Side-chain swaps in a nanobody against a bacterial DUF86 domain-containing protein

The starting design was a nanobody (VHH) that sat against a helical face of a bacterial DUF86 domain-containing protein, touching it with all three CDR loops.

Target sequence: MIIPLNKEVILSRIREIEKGKEKLLRFKDYSLEEFKSGENFAIAEHYLRRALEAVFDIGNHILSRIPGIRVSTYKDIALKLGEYGIIPGKFAKEVLVKMAGYRNRLVHFYAEVSIEELYYIIQNNLNDFDEYLKYIKDLLENPEKFGLTLE

Starting binder: QVQLQESGGGLVQAGGSLRLSCAVSGSFWGPPPTGWYRQAPGKQREFVASIKFNVKTEYRDSVKGRFTISRDNAKNTVYLQMNSLKPEDTAVYYCNAKERTDYGTNEEEDYWGQGTQVTVSS

Backbone model:
Amino acid sequence: MIIPLNKEVILSRIREIEKGKEKLLRFKDYSLEEFKSGENFAIAEHYLRRALEAVFDIGNHILSRIPGIRVSTYKDIALKLGEYGIIPGKFAKEVLVKMAGYRNRLVHFYAEVSIEELYYIIQNNLNDFDEYLKYIKDLLENPEKFGLTLE
Amino acid sequence: QVQLQESGGGLVQAGGSLRLSCAVSGSFWGPPPTGWYRQAPGKQREFVASIKFNVKTEYRDSVKGRFTISRDNAKNTVYLQMNSLKPEDTAVYYCNAKERTDYGTNEEEDYWGQGTQVTVSS
Repeated sequence: MIIPLNKEVILSRIREIEKGKEKLLRFKDYSLEEFKSGENFAIAEHYLRRALEAVFDIGNHILSRIPGIRVSTYKDIALKLGEYGIIPGKFAKEVLVKMAGYRNRLVHFYAEVSIEELYYIIQNNLNDFDEYLKYIKDLLENPEKFGLTLE
Repeated sequence: QVQLQESGGGLVQAGGSLRLSCAVSGSFWGPPPTGWYRQAPGKQREFVASIKFNVKTEYRDSVKGRFTISRDNAKNTVYLQMNSLKPEDTAVYYCNAKERTDYGTNEEEDYWGQGTQVTVSS
């Protein structure tokens, strides 16, 4: 028995991802030296972590509505989303798994996270959020295509 | 899938130069250390040089001053400029990148290229 998706929960998390990406984009035009100054690192880390958490909150919500699925880590969420066809398998394995790993780095290994690596992510990886959101929005518009229903 | 492809190896006389390239396909989240290792016949694979996004470079002592590692972020390519080559530098050179993929167990995933042969004749 498949329990309906809660559209409002997903939309709330989409808004958090979009807000986080918007805040991070303000740094994209900075030089590395400008990004190193002030509180820019702390602000960027905060919004990146929240955006990543929202990605996996959406994934966990979707998977919780499918009987028999158990996940315990963000990596499991990424792999199951691909396995069950919610997102393309290639995106799951090559991108979303790595996003899960990076969120774990931010939480468990924060002291090792450098300013330069966040700058790299701002310059190179923000479009991965857009691609994820494209798949989630398709799910919300066409849930029956995925064997799911909306509340 | 991340894939690494080396090029630029070959035969060169002692005192000569070669430039190795490592093209990276696929994506990383965060700039992992990327670098070069080498292995001569019958010997263990040994570290040569590494670079991080922020130009932090490290070198094996025996190559310092002769080898230079650099990165072209736009092409997602890492280079090893090898000058003043010696017969002792003869080896298969491997590109390597390390990416931590499971922070609960502190596991890393190593990505290796197929290697490119460098032969330095006397």

Numbering runs sequentially along each chain, with no antibody scheme. In CDR1, binder W29 lay among target L48, L52, K98, M99, Y102, I121, N125 and F129 and hydrogen-bonded to D128, while the backbones of binder S27 and F28 bonded to target K98 and N125 respectively. CDR2 rested on target E116. In CDR3, binder E99 formed a salt bridge with target K98, and binder Y103 leaned on target G101 and R105.

Nothing here was measured: the structures were predicted, and each outcome came from comparing computed interfaces. Every mutant was made from the best design so far, called the baseline, and judged against it.

The first swap was T to V at position 101, a CDR3 residue with no stable target contact. Honestly, the mutant looked like a wash in the prediction, and the baseline stayed. Valine found no steady partner either, so trading a hydroxyl for a methyl probably mattered little in this pose.

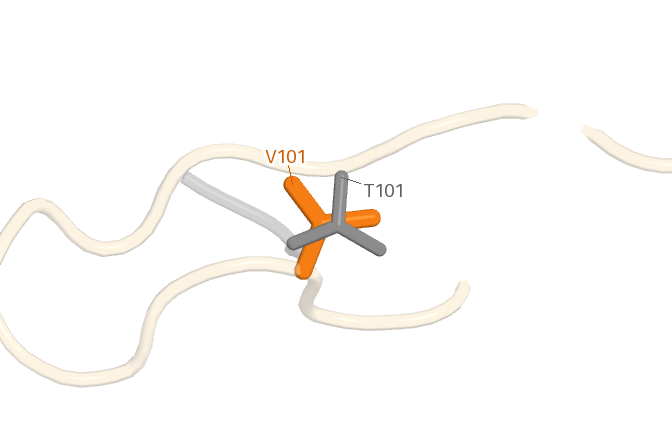
T to V at position 101, old side chain gray and new one orange, overlaid in the new pose with no target residue (blue in other close-ups) near enough to draw. Here and below, any dashes link polar atoms that lie close in one sampled model; some don't hold up in repeat predictions, and the text doesn't count them.

Next came F to M at position 28, where the CDR1 backbone bonded to target N125. So, mutant versus baseline: they were predicted to bind about the same, and phenylalanine stayed. Methionine kept that bond, which needs no particular side chain. Binder S27 gained a hydrogen bond to target D128 without evident benefit.

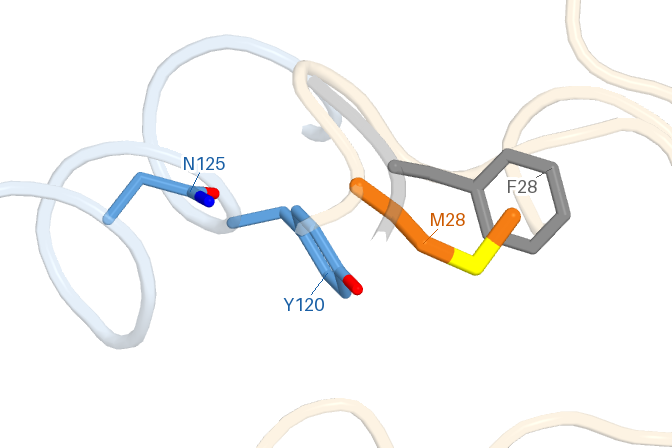
F to M at position 28, with target Y120 and N125.

W to L at position 29 replaced the ring lying among target L48, L52, M99, F129 and their neighbors. The predicted consequence for complex formation was a loss, and the swap was dropped. The mutant could not be placed reliably on the target. Leucine is hydrophobic but probably too small for this pocket, and it lacks the indole NH that can bond to target D128.

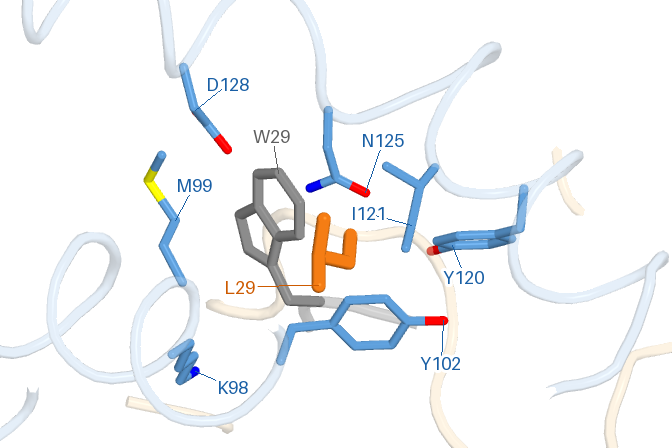
W to L at position 29, laid onto the earlier pose, with target residues including M99, Y102, I121 and D128.

F to I at position 53 changed a CDR2 residue that only grazed target E116. With this swap on the binder, predicted binding was up, making it the new baseline. Isoleucine settled against target Y102 and R105, and binder V55 reached target E116. A compact branched side chain may have fitted where the flat ring could not.

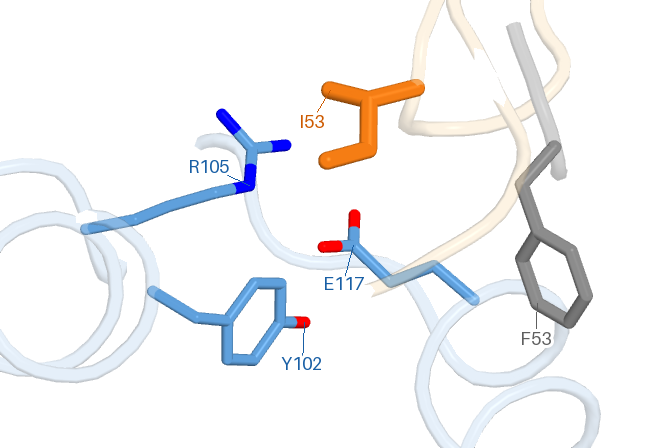
F to I at position 53, overlaid in the new pose, with target Y102, R105 and E117.

S to E at position 27 came together with W to Q at position 29. The serine had touched target E94 and bonded through its backbone to K98, while the tryptophan filled its pocket. Predicted binding, given these swaps, dropped sharply, and neither was kept. No trustworthy pose emerged. Polar glutamine seems ill suited to a largely hydrophobic pocket, and glutamate may have been repelled by target E94 and D128, but the effects could not be separated.

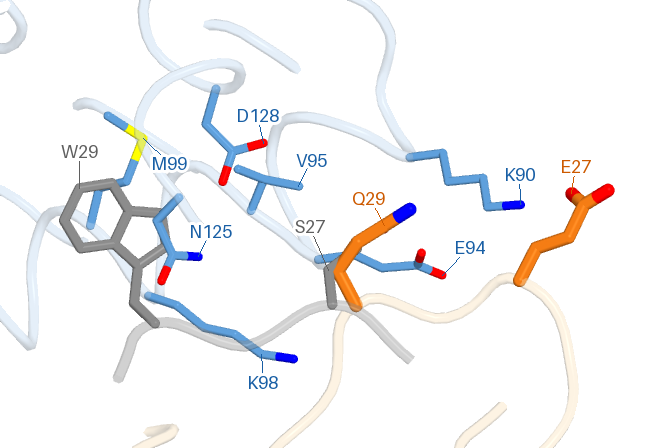
S to E at position 27 and W to Q at position 29, laid onto the earlier pose, with target residues including E94, K98, M99 and D128.

In CDR3, T to S at position 101 was paired with Y to N at position 103. In this baseline the threonine hydrogen-bonded to target K75 and touched V97, and the tyrosine lay across target G101, N104, R105 and F109. Honestly, the modelled mutant looked like a step backward, and it was set aside. The serine only brushed target K75, G101 and N104, and the asparagine skimmed target T73 and K75. Binder R100 also came near the like-charged target R105. Losing the broad aromatic surface is a plausible cause, though both swaps gave up contacts.

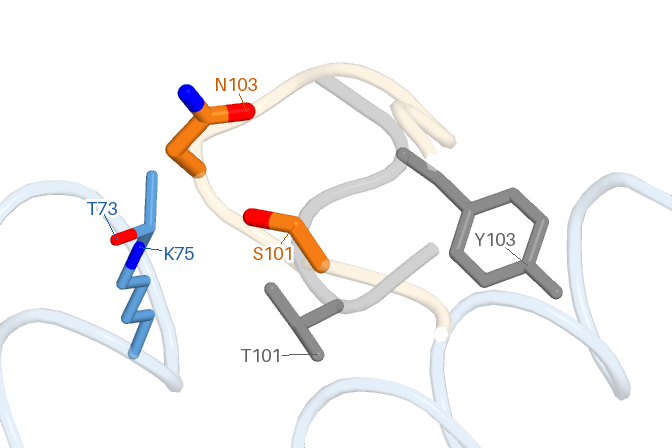
T to S at position 101 and Y to N at position 103, overlaid in the new pose, with target T73 and K75.

P to S at position 31 altered a CDR1 residue resting on target E117 and Y120. So, against the baseline, the mutant was predicted to bind more weakly, and proline stayed. Serine hardly reached either residue, and binder V55 left target E116. New hydrogen bonds from binder S27 and a salt bridge from binder D102 to target K75 did not compensate, suggesting that nonpolar bulk was useful at position 31.

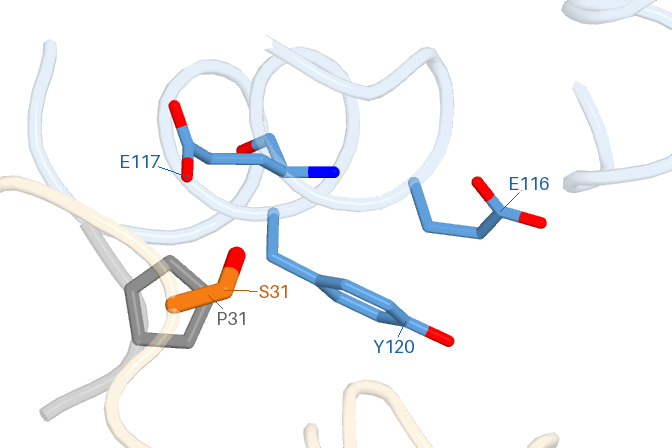
P to S at position 31, with target E116, E117 and Y120.

P to T at position 33 and G to D at position 104 changed two residues with no lasting hold on the target. The computed effect on complex formation was a gain, and both entered the baseline. Threonine still had no steady contact, and aspartate just grazed target N104 and F109. Elsewhere, binder Q1 bonded to target K90 and binder S27 to target D128, while binder V55 and N73 came off target E116 and Y120. Replacing proline and glycine changes backbone freedom, so the loops may have resettled, but neither swap could be credited alone.

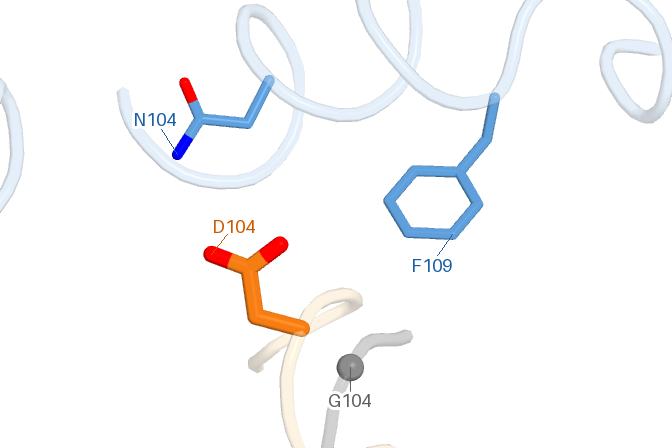
G to D at position 104, overlaid in the new pose, with target N104 and F109.

Y to H at position 103 was combined with Y to L at position 111. The first tyrosine had lain against target R105 and F109, and the second had hydrogen-bonded to target K98. With these on the binder, predicted binding was down, so both tyrosines stayed. Histidine touched target G101, Y102 and R105 but missed F109, and leucine made no stable contact. Either the smaller ring or the lost hydrogen bond could have been responsible.

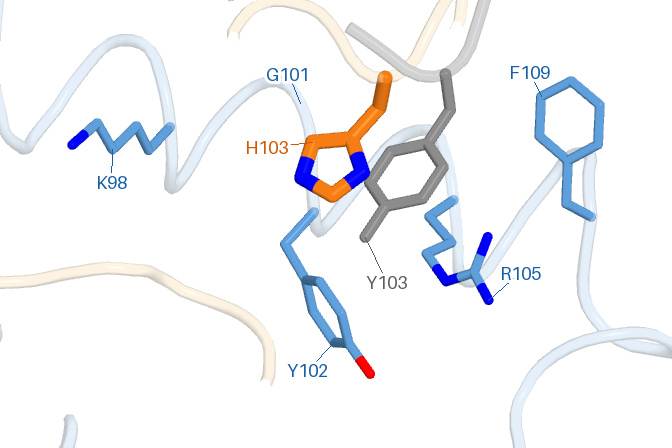
Y to H at position 103, with target K98, G101, Y102, R105 and F109.

F to M at position 28 then came up on the current baseline, where the phenylalanine pressed on target Y120 besides making its backbone bond to N125. Predicted binding rose, and methionine was carried forward. The backbone bond survived and the Y120 contact went, as did the contacts of binder Q1 with target K90 and binder N54 with target E116. Lost contacts do not readily explain a gain. Perhaps the ring sat awkwardly against target Y120, which would fit the swap being neutral earlier, when that contact was absent.

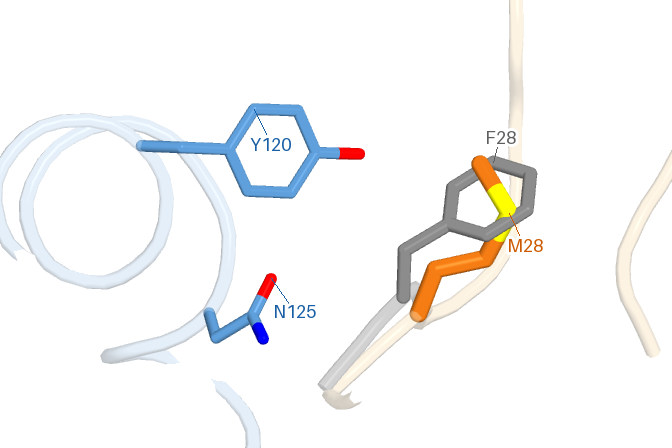
F to M at position 28, with target Y120 and N125.

P to L at position 31 arrived with T to V at position 101. The proline had touched target E117, Y120 and I121, while the threonine by now had no steady partner. Honestly, this mutant looked like an improvement in the prediction, and it became the baseline. Leucine lay against target Y102, R105 and E117, and valine against target K98, although binder S27 lost its backbone bond to that lysine. Both new side chains may have benefited from covering the nonpolar stems of charged residues. Valine alone had been neutral, but on a different baseline, so the credit remained uncertain.

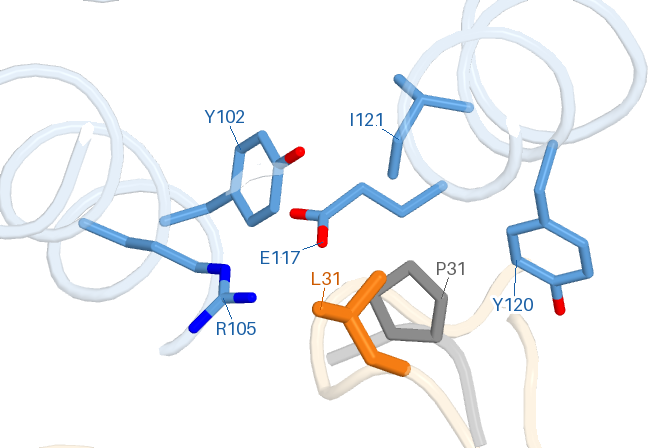
P to L at position 31, with target Y102, R105, E117, Y120 and I121.

D to V at position 102 was paired with Y to D at position 111. The original aspartate formed a salt bridge with target K75, and the tyrosine lightly touched target K98. So, mutant versus baseline: the mutant was predicted to bind far more weakly, and it was discarded. Valine reached target R105 and F109, the new aspartate found no steady partner, and binder L31 and N73 came off target Y102 and Y119. The lost salt bridge may have hurt, as may another negative charge beside the binder's acidic stretch from E107 to D110.

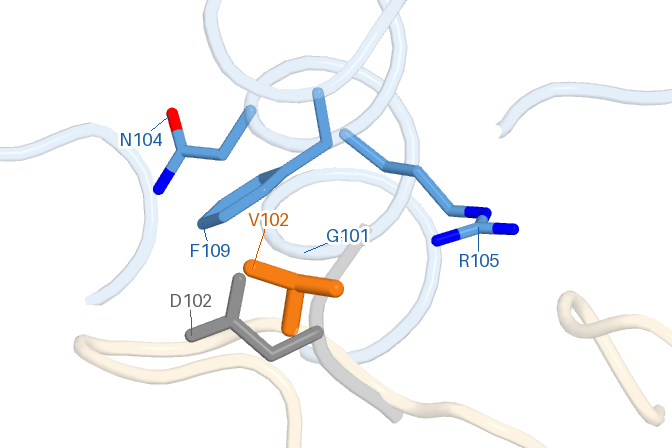
D to V at position 102, overlaid in the new pose, with target G101, N104, R105 and F109.

K to G at position 56 changed a CDR2 residue with no consistent target contact. For complex formation, the prediction was a loss, so lysine stayed. Glycine had no steady contact either, and hydrogen bonds actually appeared from binder N54 to target S114 and from binder Y111 to target K98, while binder S27 left target N125. The contacts did not explain the result; glycine may have loosened the loop.

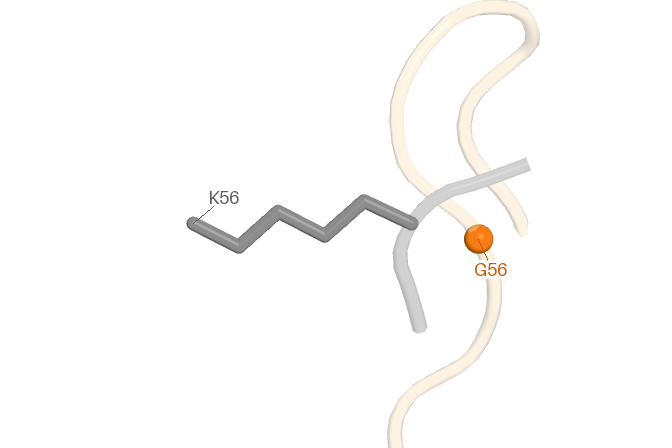
K to G at position 56, with no target residue near enough to draw.

S to D at position 27 came with W to I at position 29. The serine had touched target N125, and both it and the pocket-filling tryptophan had hydrogen-bonded to target D128. With this pair on the binder, predicted binding was far down, and the baseline stood. The mutant had no dependable placement. Isoleucine probably underfilled the pocket, as leucine seemed to, and aspartate would have put a negative charge beside target D128.

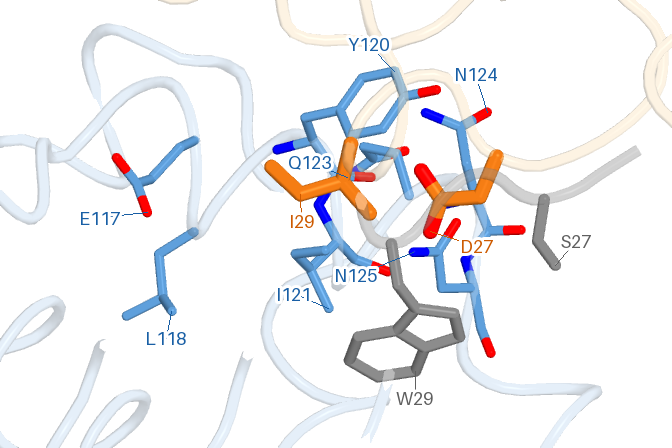
S to D at position 27 and W to I at position 29, laid onto the earlier pose, with target residues including Y120, I121, N124 and N125.

M to F at position 28 changed a residue whose contact was its backbone bond to target N125. Predicted binding dropped, and methionine stayed. The ring kept the bond and again pressed on target Y120, supporting the idea that this extra contact was unhelpful.

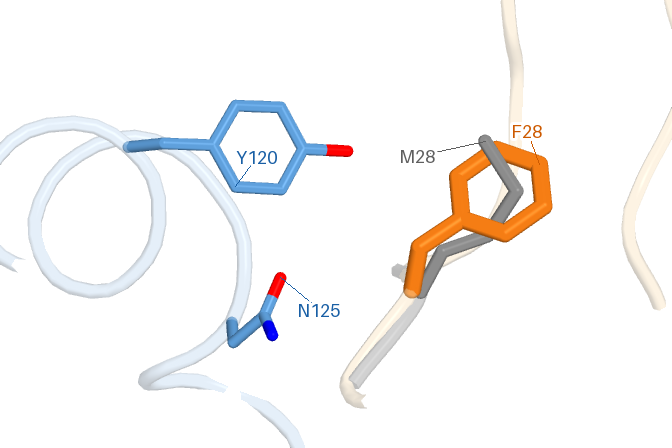
M to F at position 28, with target Y120 and N125.

S to Q at position 27 lengthened the side chain that touched target N125 and bonded to D128. Honestly, the modelled mutant looked like a big step backward, and it was not kept. Glutamine still bonded to target D128 and now lay against it instead of N125. Since the swap added no charge and left binder W29 intact, size was the likely problem.

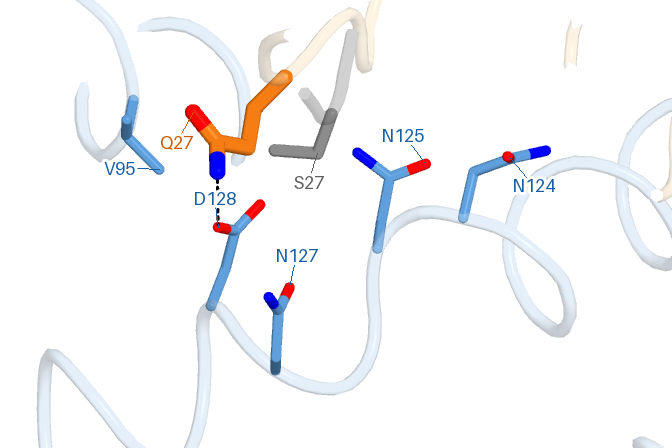
S to Q at position 27, with target V95, N124, N125, N127 and D128.

P to D at position 32 was combined with E to D at position 107. The proline had rested on target Y120, and the glutamate had no stable contact. So, against the baseline, the mutant was predicted to bind more tightly, and both swaps were kept. Neither aspartate held on to the target. However, binder S27 regained target V95 and its backbone bond to K98 while leaving N125, binder Q1 bonded to target E94, and binder L31 left target Y102 and R105. Removing the proline may have let CDR1 reseat, though neither swap was tested alone.

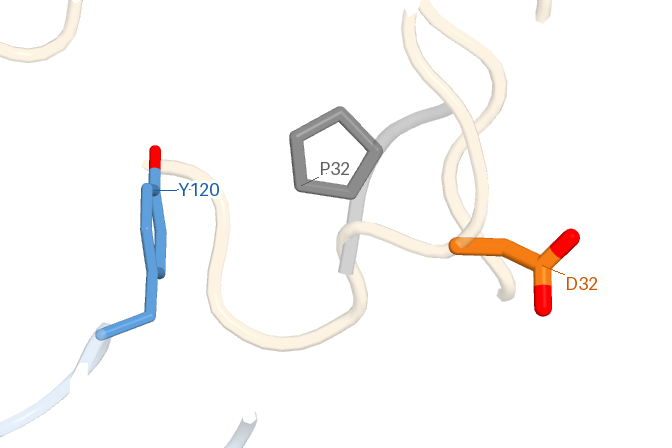
P to D at position 32, with target Y120.

M to F at position 28 was then paired with K to G at position 56. The methionine's backbone bonded to target N125, and the lysine had no steady partner. Predicted binding, given both, fell steeply, and the baseline held. Phenylalanine again met target Y120, glycine made no lasting contact, and binder I53 lost target E117. Each swap had been unfavorable alone, so their costs plausibly added up.

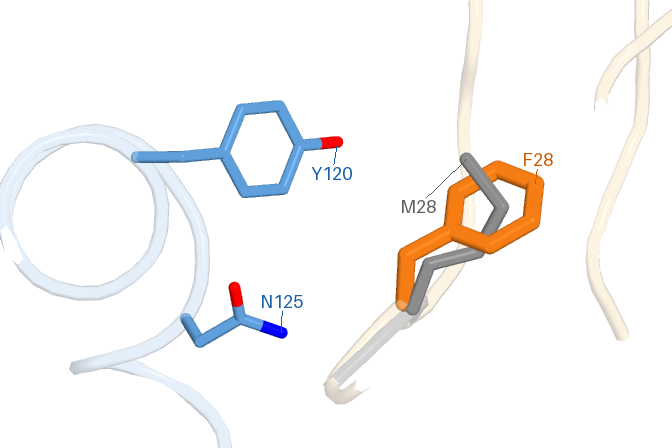
M to F at position 28, with target Y120 and N125.

The best design overall carried the new binder residues M28, L31, D32, T33, I53, V101, D104 and D107. It was predicted to be far better than the start, with a confidently modelled interface.

Final binder: QVQLQESGGGLVQAGGSLRLSCAVSGSMWGLDTTGWYRQAPGKQREFVASIKINVKTEYRDSVKGRFTISRDNAKNTVYLQMNSLKPEDTAVYYCNAKERVDYDTNDEEDYWGQGTQVTVSS

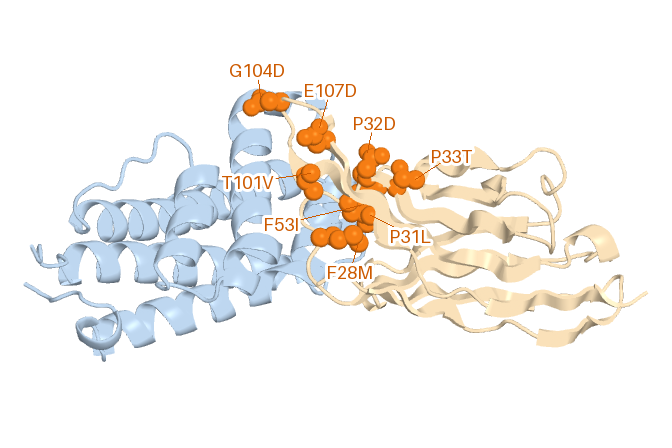
The whole final complex, with the target pale blue, the binder pale orange and the side chains that differ from the start as orange spheres.

Against this target, the predictions favored an interface anchored by CDR1. That meant tryptophan at binder position 29, filling the hydrophobic pocket and bonding to target D128, with a small serine at 27 and methionine over phenylalanine at 28. Aliphatic side chains at binder positions 31 and 53 suited the surface around target E117 and Y120, and the binder's framework N73 and N76, never swapped, bonded to target N124 and Y120 nearby. In CDR3, the favored design kept binder E99 and Y111 on target K98, and binder Y103 across target G101, Y102, R105 and F109. Pairs of swaps that removed binder proline 32 or 33 also helped, probably through loop shape.

The predictions argued against a smaller residue at binder position 29, a longer one at 27, serine at 31 and glycine at 56. Acidic residues at 27 and replacements of binder D102, Y103 or Y111 also looked worth avoiding, though these were only tried alongside other swaps.